# Fitting an antibody to the polar face of a DUF1344 domain

How does a binder grip a surface made largely of short strands, threonines, glycines and scattered charges? Such a site offers few large greasy side chains, and burying its polar groups costs them their water, so they need well-placed partners in return. The target here is a DUF1344 domain-containing protein from Rhodospirillales, and the binder is an antibody Fv. All structures and binding outcomes below are computed predictions, with no measurements behind them.

Target sequence: MKKLITALSVFAFLGFAGAAHAAEASGRIAMADPGTSTLTLEDGTTFEVVEGVPLDGLAPGTEVTVSYEEQDGKNVATSIAPAQ

Starting design: VH: DVQLQESGPSLVKPSQTLSLTCSVTGDSISNKAWSWIRKFPGNRLEYMGYVLQRDYTNYNPSLKSRISITRDTSKNQYYLDLNSVTTEDTATYYCANFSLYYWGQGTLVTVSA VL: DIVLTQSPATLSVTPGNSVSLSCRASQSVSDVLHWYQQKSHESPRLLIKYASELLSGIPSRFSGSGSGTDFTLSINSVETEDFGMYFCQQWYKTPFTFGGGTKLEIK

This is the structural model for those sequences.
């Protein structure tokens, strides 16, 4: 049985939008759609991308780490960076 | 593991709407994209379209006036509706995740009088 | 739409021999080209993604190569469980399209 490390995000107690915590997801880009301002990873995980985060030139297959916040039940990406 | 299973009628009459359900277990459908694919007699595969968060869709243009892909996140299901079917819509229908790594078992839908 | 042309349509092979399956795209798809196997009465199985990346659990006798418009799936020393249909699929541009398939059958 794996030991569960319960070092939870203690800092999630103050739930201001964008104030307390960003989450991260990693994966390859499957689609970047500037028309809807959306990014979809290979596993199907989808993000809305805030204004100022460029989507142009993000090719399918590129490995990225996406910093995001949950807003109104949807993922909102605040940055997209190459993995490693 | 993610599992997908198609359900719906196996026989549909011409001019009717073909309606299928994909039930997803092992993951939430809420913030991911999900696909429908069909295989015609003769082993031709056609990517039909996908649905993603906020119910955005992308449909194969060959089907655009007839296809609707919708979802119900409370049931963890997504759906295919294909209107005004003809015998040319006879195929095995698959639901799959966006990367087409996890597939349902497929369901044969025959369109005939 | 990007048309993928697979050749040959049928490939008869004696187990133990090696084969190559061709997929040609009507325009460049970079390396965003995937290969699937479908055996009788089964759902398609993803073998290779991005032209050459073998998925975990797929036997090493499978390999893929190519970029742009010309792609090849190779099977070294075909085994009896390899017989079935093989499809290429481009994921470069919507609508996503499949090739017409190559049937690999026992000679």
């Amino acid at each position: 049985m794996k030991k569960l490390i319960t070092a939870l995000s203690v800092f999630a107690f103050l739930g201001f939008a964008g104030a307390a915590h960003a989450a991260e997801a990693s994966g390859r880009i499957a689609m970047a759609d500037p028309g809807t301002s959306t990014l979809t990873l290979e596993d199907g995980t989808t993000f809305e991308v805030v204004e100022g985060v460029p989507l142009d030139g993000l090719a399918p297959g590129t490995e990225v780490t996406v910093s995001y916040e949950e807003q109104d039940g949807k993922n909102v990406a605040t940055s997209i960076a190459p993995a490693q | 593991d993610v599992q997908l299973q198609e359900s719906g009628p196996s026989l549909v009459k011409p001019s009717q709407t073909l309606s299928l359900t994909c039930s997803v277990t092992g993951d939430s459908i809420s913030n991911k994209a999900w696909s429908w694919i069909r295989k015609f007699p003769g082993n031709r595969l056609e990517y039909m379209g996908y649905v993603l968060q906020r119910d955005y869709t992308n449909y194969n243009p060959s089907l655009k006036s007839r296809i609707s892909i919708t979802r119900d996140t409370s049931k963890n299901q997504y759906y295919l509706d294909l209107n005004s079917v003809t015998t040319e819509d006879t195929a095995t229908y698959y639901c799959a995740n966006f990367s087409l790594y996890y597939w349902g078992q497929g369901t044969l839908v025959t369109v005939s009088a | 739409d990007i048309v993928l042309t697979q050749s040959p349509a049928t490939l008869s092979v004696t187990p133990g021999n090696s084969v190559s399956l061709s997929c040609r795209a009507s325009q460049s798809v970079s390396d965003v080209l995937h290969w699937y196997q479908q055996k009788s009465h089964e759902s398609p199985r993803l073998l290779i993604k991005y032209a050459s990346e073998l998925l975990s659990g797929i036997p090493s006798r499978f390999s893929g190569s190519g970029s742009g418009t010309d792609f090849t799936l190779s099977i070294n020393s075909v085994e009896t469980e390899d017989f079935g249909m093989y499809f290429c699929q481009q994921w470069y541009k919507t609508p996503f399209t499949f090739g017409g398939g190559t049937k690999l059958e026992i000679k």

H: and L: mark the antibody's heavy and light chains, and unprefixed residues belong to the target. Numbering is sequential along each chain. Each trial mutates the running best, initially the starting design, and is compared with it.

## The charged patch and the strand edge

Trial 1. Can you tell whether H:Ser99Lys + L:Glu53Arg compromises binding?

Result: Yes, predicted binding is severely compromised, and the pair is dropped. H:Ser99 in CDR-H3 only grazes Glu42, while L:Glu53 in CDR-L2 forms a salt bridge with Arg28. The variant yields no reliable bound structure. Arginine facing arginine plausibly repels, though the lysine may share the blame.

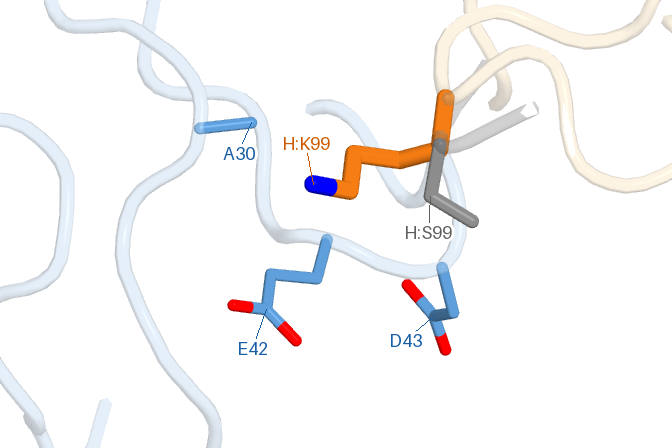
The H:Ser99Lys site with Ala30, Glu42 and Asp43; close-ups show old side chains in gray, new ones in orange and target residues in blue. The close-ups each come from a single predicted structure, whose polar contacts are dashed; the discussion ignores those that don't recur across predictions.

Trial 2. Which binds more tightly, the H:Asn31Val + L:Thr94Pro variant or the running best?

Result: The variant is predicted to, and it becomes the running best. In CDR-H1, valine keeps the main-chain hydrogen bond to Thr46 and extends contact from Asn75 to Gly73 and Lys74. In CDR-L3, proline settles against Met31, which threonine hardly reaches. Added nonpolar contact may explain the gain, but neither mutation is isolated.

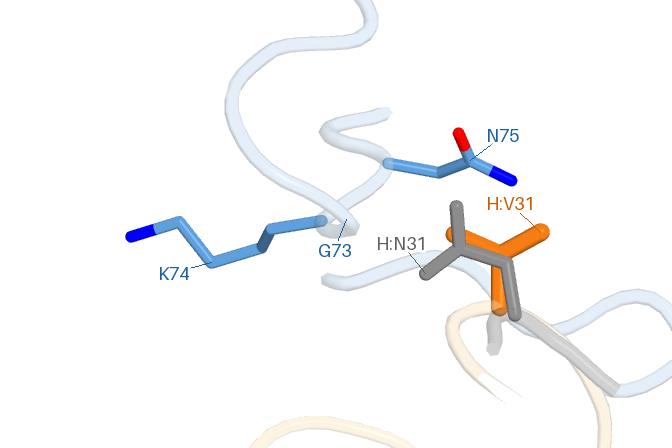
H:Asn31Val beside Gly73, Lys74 and Asn75.

Trial 3. Does H:Ser30Tyr + H:Val31His + H:Ser99Tyr + L:Tyr50Leu weaken binding?

Result: Yes, the predicted binding is weaker, so the set is discarded. H:Tyr30 gains a hydrogen bond to the Gly73 backbone, H:His31 retains the Thr46 pairing, and H:Tyr99 reaches Ala30 but loses serine's bond to the Glu42 backbone. The likeliest cost is in CDR-L2, where leucine cannot reproduce L:Tyr50's hydrogen bonds to Glu42 and Gly61 and scarcely meets Arg28.

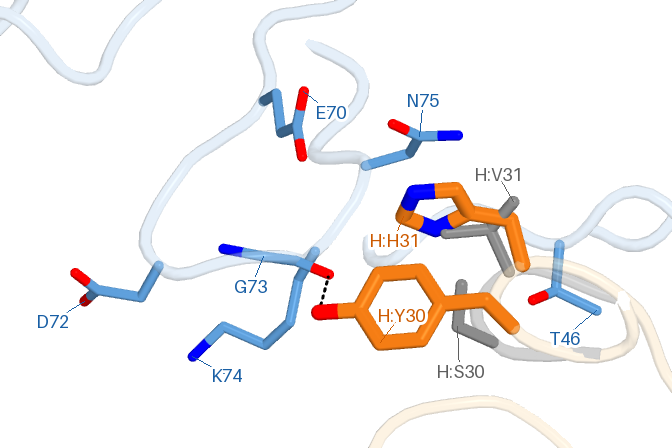
H:Val31His and H:Ser30Tyr near Thr46, Gly73, Lys74 and Asn75.

Trial 4. Can you tell whether L:Trp91Lys compromises binding?

Result: It doesn't; it strengthens predicted binding and is carried forward. The CDR-L3 tryptophan only brushes Ala30 and Pro60, whereas lysine forms a salt bridge with Glu42. A flexible cation seems to suit this acidic neighborhood better than an underused ring.

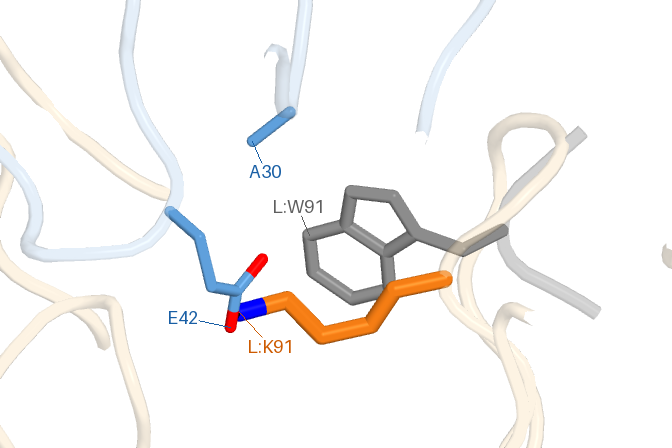
L:Trp91Lys with Ala30 and Glu42.

## The rims around Gly73 and Arg28

Trial 5. How does H:Ser30Asn + H:Val31Ile + L:Val32Phe + L:Tyr92Gly compare with the running best?

Result: The running best is predicted to bind far more tightly and stays. The heavy-chain positions border Gly73 to Asn75, and both light-chain residues rest against Pro60. No dependable complex emerges for the variant. Enlarging one Pro60 neighbor while stripping the other may spoil the fit, but that is conjecture.

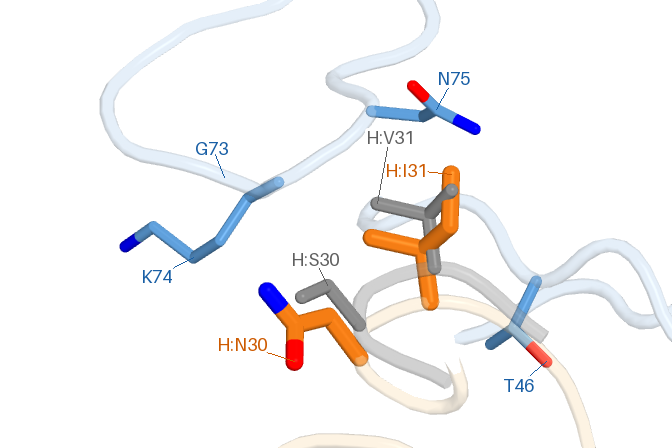
H:Val31Ile and H:Ser30Asn near Thr46, Gly73, Lys74 and Asn75.

Trial 6. Does L:Glu53Tyr weaken binding?

Result: Yes, in the prediction it does, and glutamate stays. The salt bridge with Arg28 disappears, and tyrosine finds no lasting contact in exchange. This single mutation suggests that the charge pair matters.

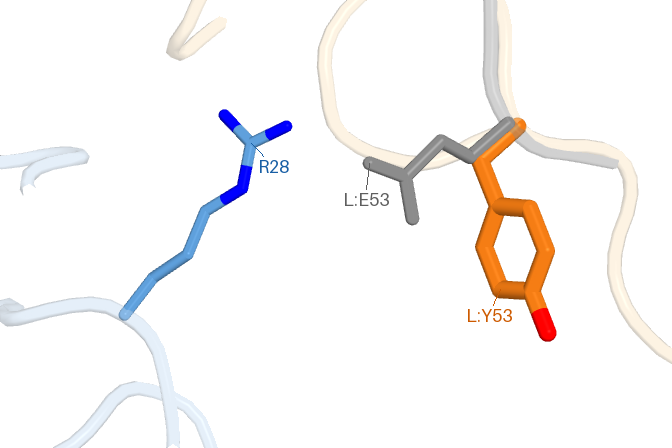
L:Glu53Tyr with Arg28.

Trial 7. Can you tell whether H:Ser30Thr compromises binding?

Result: No, predicted binding is essentially intact, but without a gain serine stays. Threonine's extra methyl group firms up a marginal contact with Gly73, apparently too small a change to matter.

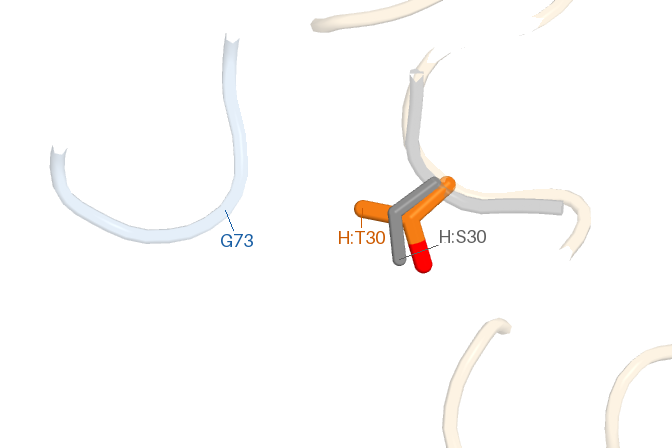
H:Ser30Thr beside Gly73.

## The threonine face and CDR-H2

Trial 8. Which binds more tightly, H:Tyr50Phe + H:Leu52Trp + H:Arg54Gln + H:Ser99Asn or the running best?

Result: The running best does, by a wide predicted margin, and it is retained. Beforehand, H:Leu52 lies against Thr38 and Thr46, H:Arg54 pairs with Glu48, and H:Tyr50 and H:Ser99 make only glancing contacts. The variant cannot be placed with confidence. Tryptophan may be too bulky for the threonine face, though no trial tests it alone.

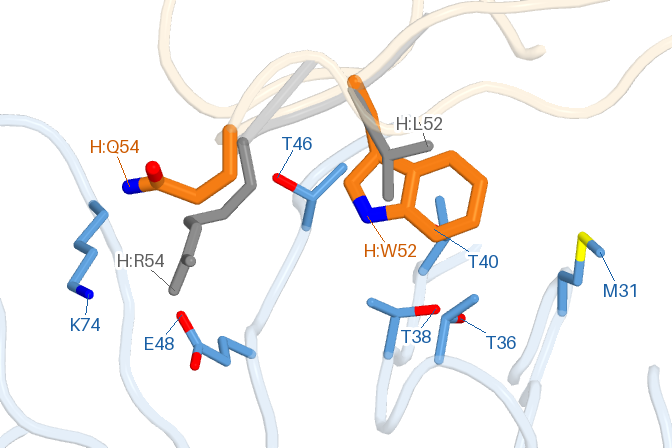
H:Leu52Trp and H:Arg54Gln near Thr38, Thr40, Thr46, Glu48 and Lys74.

Trial 9. Does H:Lys32Gln + H:Tyr56Phe + L:Glu53Asp + L:Tyr92Lys weaken binding?

Result: Yes, predicted binding falls sharply, and nothing is kept. H:Gln32 adds hydrogen bonds to Thr45, and H:Phe56 preserves contact with Thr36 and Thr38. However, L:Asp53 loses the Arg28 salt bridge, and L:Lys92 largely leaves Pro60. Aspartate has the same charge as glutamate but probably too little reach.

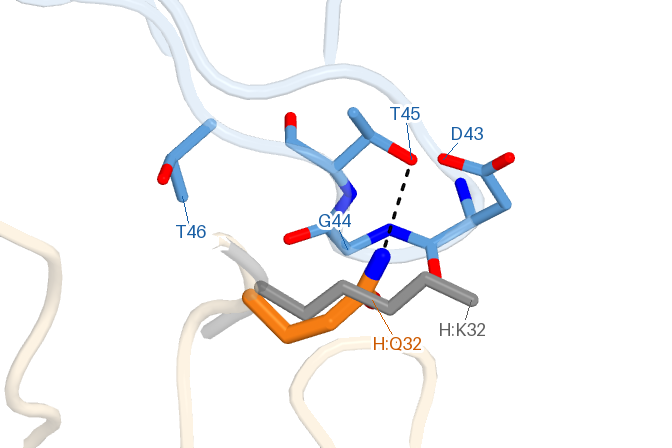
H:Lys32Gln beside Asp43, Gly44, Thr45 and Thr46.

Trial 10. Can you tell whether H:Leu52Gln + H:Tyr56Arg compromises binding?

Result: No, predicted binding is about the same, and the running best stands. Arginine gains a salt bridge with Glu48 but leaves Thr36. Glutamine keeps Thr46 but leaves Thr38, and neighboring H:Gln53 loses its hydrogen bond to Thr46. The gains and losses appear to cancel.

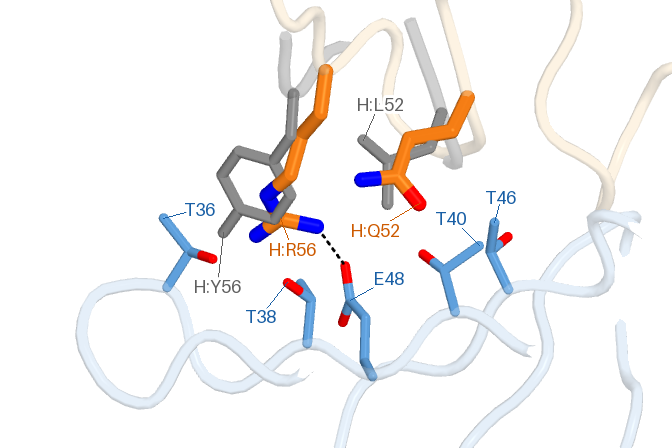
H:Tyr56Arg and H:Leu52Gln with Thr36, Thr38, Thr46 and Glu48.

Trial 11. How does H:Ser30Leu + H:Leu52Gln + H:Arg54Gly + H:Tyr101Ile compare with the running best?

Result: The variant is predicted to bind more tightly, and all its mutations go forward. H:Leu30 leans on Gly73, and this time H:Gln52 hydrogen-bonds to Thr38 and Thr40. Glycine forfeits the Glu48 salt bridge but removes a positive charge beside Lys74, which may compensate. Position H:101 in CDR-H3 has no stable target contact either way, so contacts cannot explain its role.

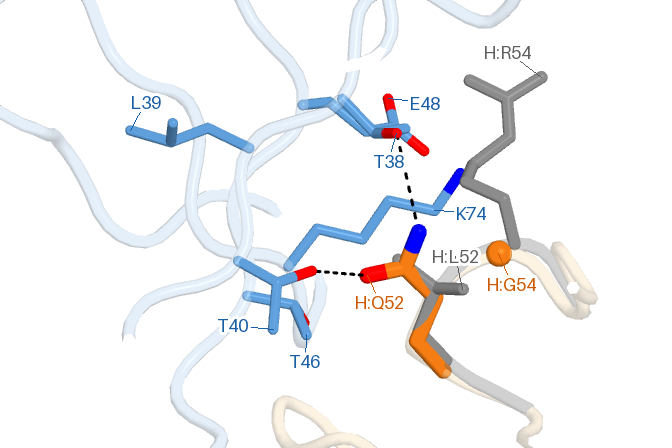
H:Leu52Gln and H:Arg54Gly near Thr38, Thr40, Thr46, Glu48 and Lys74.

## CDR-H1 and the Pro60 loop

Trial 12. Does H:Val31Leu weaken binding?

Result: No, predicted binding looks unaffected, and valine stays. Leucine makes the same hydrogen bonds to Thr46 and the same contacts with Lys74 and Asn75. Those bonds use the binder's main chain, which may explain the tolerance.

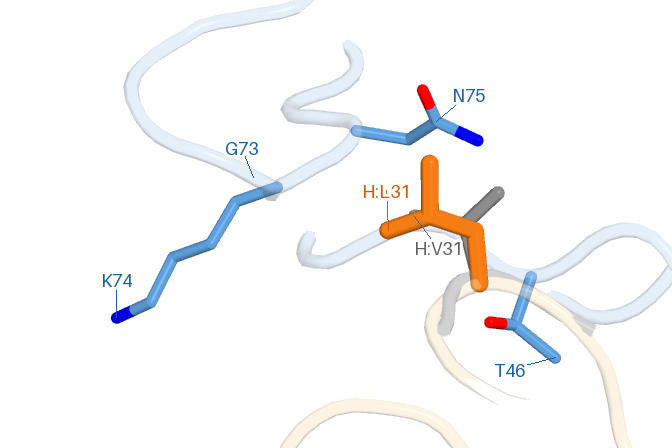
H:Val31Leu with Thr46, Gly73, Lys74 and Asn75.

Trial 13. Can you tell whether L:Asp31Leu + L:Val32Pro compromises binding?

Result: Yes, predicted binding is compromised, and the CDR-L1 pair is dropped. Proline maintains valine's contact with Pro60, but leucine trades aspartate's salt bridge with Arg28 for faint contact with Pro60 and Gly61. Losing an acidic partner for Arg28 is again the likely cost.

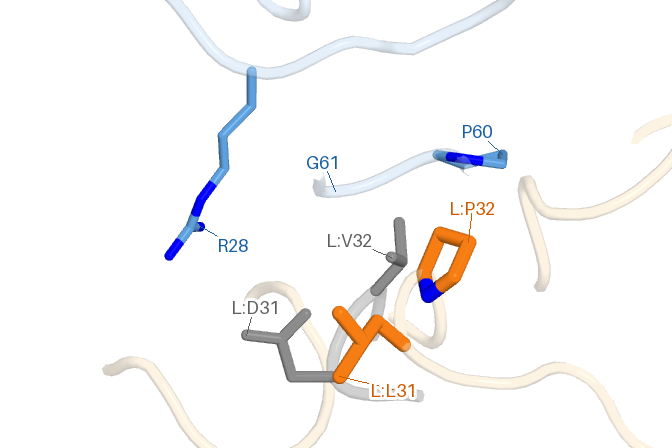
L:Val32Pro and L:Asp31Leu near Arg28, Pro60 and Gly61.

Trial 14. Which binds more tightly, H:Val31Ile + L:Tyr92Asn or the running best?

Result: The prediction favors the running best, which stays. Isoleucine holds the Thr46 bonds but loses Lys74, and the small asparagine hardly reaches Pro60. The bridge from L:Asp31 to Arg28 also disappears, so the tyrosine ring may help position the neighboring loop.

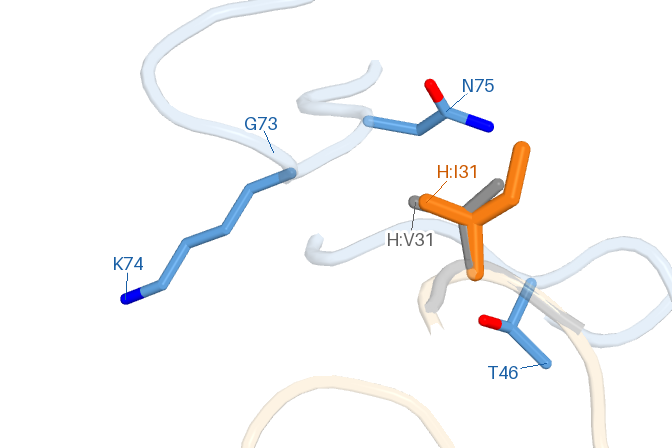
H:Val31Ile with Thr46, Gly73, Lys74 and Asn75.

## The heavy-chain loops across the strands

Trial 15. Does H:Val31Asn + H:Gln52Met + H:Tyr56Lys + L:Lys91Trp weaken binding?

Result: Yes, predicted binding weakens, and the set is discarded. H:Asn31 bonds to the Gly73 backbone, H:Lys56 to that of Thr36 and L:Trp91 to that of Ala30. Against this, methionine lacks glutamine's bonds to Thr38 and Thr40, the H:Tyr56 ring is gone, and L:Asp31 releases Arg28. L:Lys91 already lacks its Glu42 bridge in the running best, so losing that bridge is not the explanation.

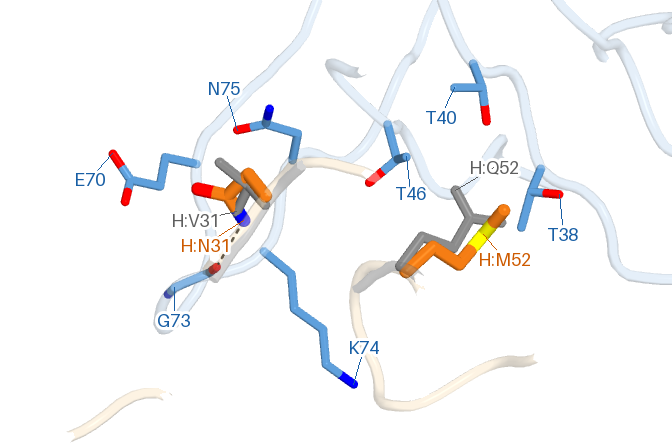
H:Val31Asn and H:Gln52Met near Thr38, Thr40, Thr46, Gly73 and Asn75.

Trial 16. Can you tell whether H:Tyr56Arg + H:Phe98Leu compromises binding?

Result: Yes, binding is predicted to suffer, and both rings stay. Arginine touches Thr38 but misses Thr36 and, this time, Glu48. In CDR-H3, leucine keeps Thr40 and Gly44 but loses Ala30. Broad rings may cover this surface better, though the bridge from L:Asp31 to Arg28 is lost too.

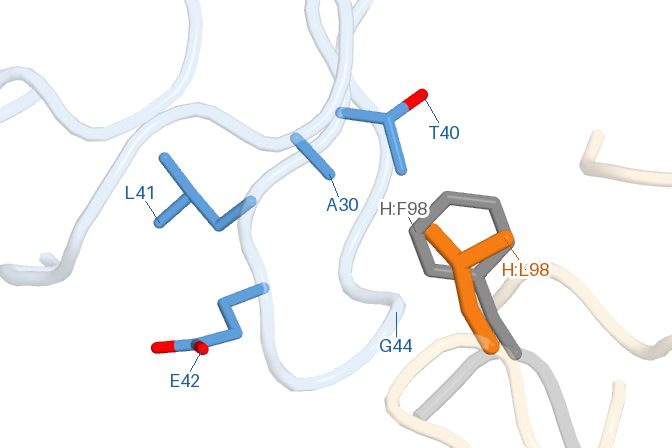
H:Phe98Leu with Ala30, Thr40 and Gly44.

Trial 17. How does H:Val31Asn + H:Gln52Ala compare with the running best?

Result: The variant has the stronger predicted binding and takes over. Asparagine hydrogen-bonds to the Gly73 backbone. Alanine gives up the bonds to Thr38 and Thr40 yet still touches Thr46, while H:Tyr56 gains a hydrogen bond to Asp33. The smaller side chain may let CDR-H2 settle differently, though the credit cannot be divided.

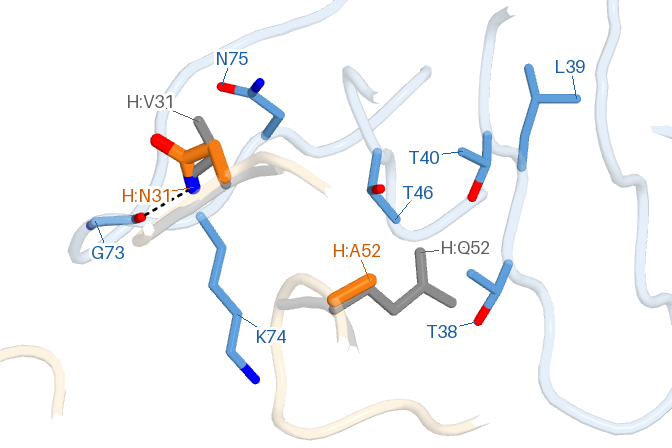
H:Val31Asn and H:Gln52Ala near Thr38, Thr40, Thr46, Gly73 and Asn75.

Trial 18. Does H:Asn31Val + H:Tyr56Lys weaken binding?

Result: Yes, predicted binding drops, and the pair is rejected. Valine cannot hydrogen-bond to Gly73, and lysine retains only Thr38, losing Thr36 and the bond to Asp33. Since valine features in earlier improved designs, tyrosine's removal may be the larger cost.

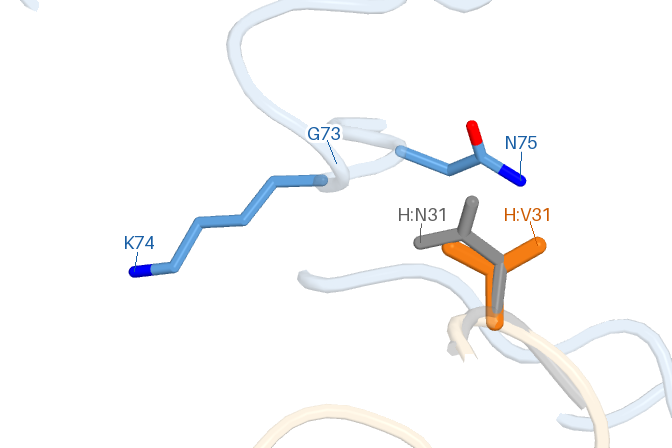
H:Asn31Val beside Gly73, Lys74 and Asn75.

## The whole interface

The best design overall comes from trial 17 and is predicted to bind far better than the start, with a confidently modelled interface. It carries H:Ser30Leu + H:Leu52Ala + H:Arg54Gly + H:Tyr101Ile + L:Trp91Lys + L:Thr94Pro, and H:31 is asparagine once more.

Final design: VH: DVQLQESGPSLVKPSQTLSLTCSVTGDSILNKAWSWIRKFPGNRLEYMGYVAQGDYTNYNPSLKSRISITRDTSKNQYYLDLNSVTTEDTATYYCANFSLIYWGQGTLVTVSA VL: DIVLTQSPATLSVTPGNSVSLSCRASQSVSDVLHWYQQKSHESPRLLIKYASELLSGIPSRFSGSGSGTDFTLSINSVETEDFGMYFCQQKYKPPFTFGGGTKLEIK

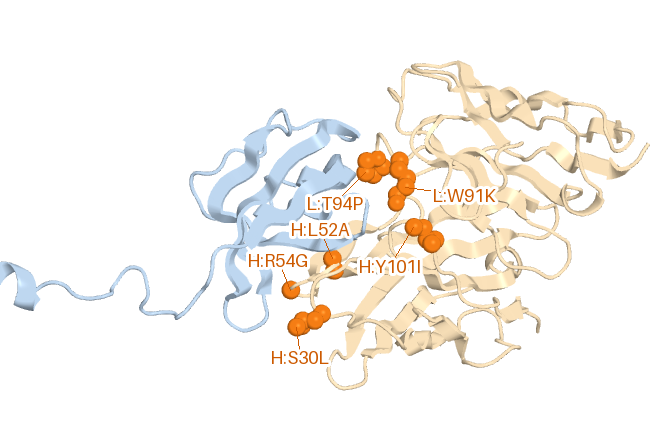
The whole final complex, with the target pale blue, the binder pale orange and side chains that differ from the start as orange spheres.

What does this target want? The predictions favor main-chain pairing from H:31 and H:33 to Thr46 and Gly44, with some freedom in the H:31 side chain. They favor acids at L:Asp31 and L:Glu53 for Arg28, and framework L:Lys49 with L:Tyr50 for Glu42. Lysine is preferred to tryptophan at L:91, although its salt bridge does not persist.

Rings suit the rest: H:Phe98 over Ala30, Thr40 and Gly44, H:Tyr56 across Asp33, Thr36 and Thr38, and L:Tyr92 against Pro60. Small residues at H:52 and H:54, leucine at H:30 and proline at L:94 accompany predicted gains, but only in combinations.

The changes to avoid are removing or shortening the acids facing Arg28, giving up those rings and, more tentatively, crowding H:52. An added hydrogen bond or salt bridge does not by itself ensure better predicted binding.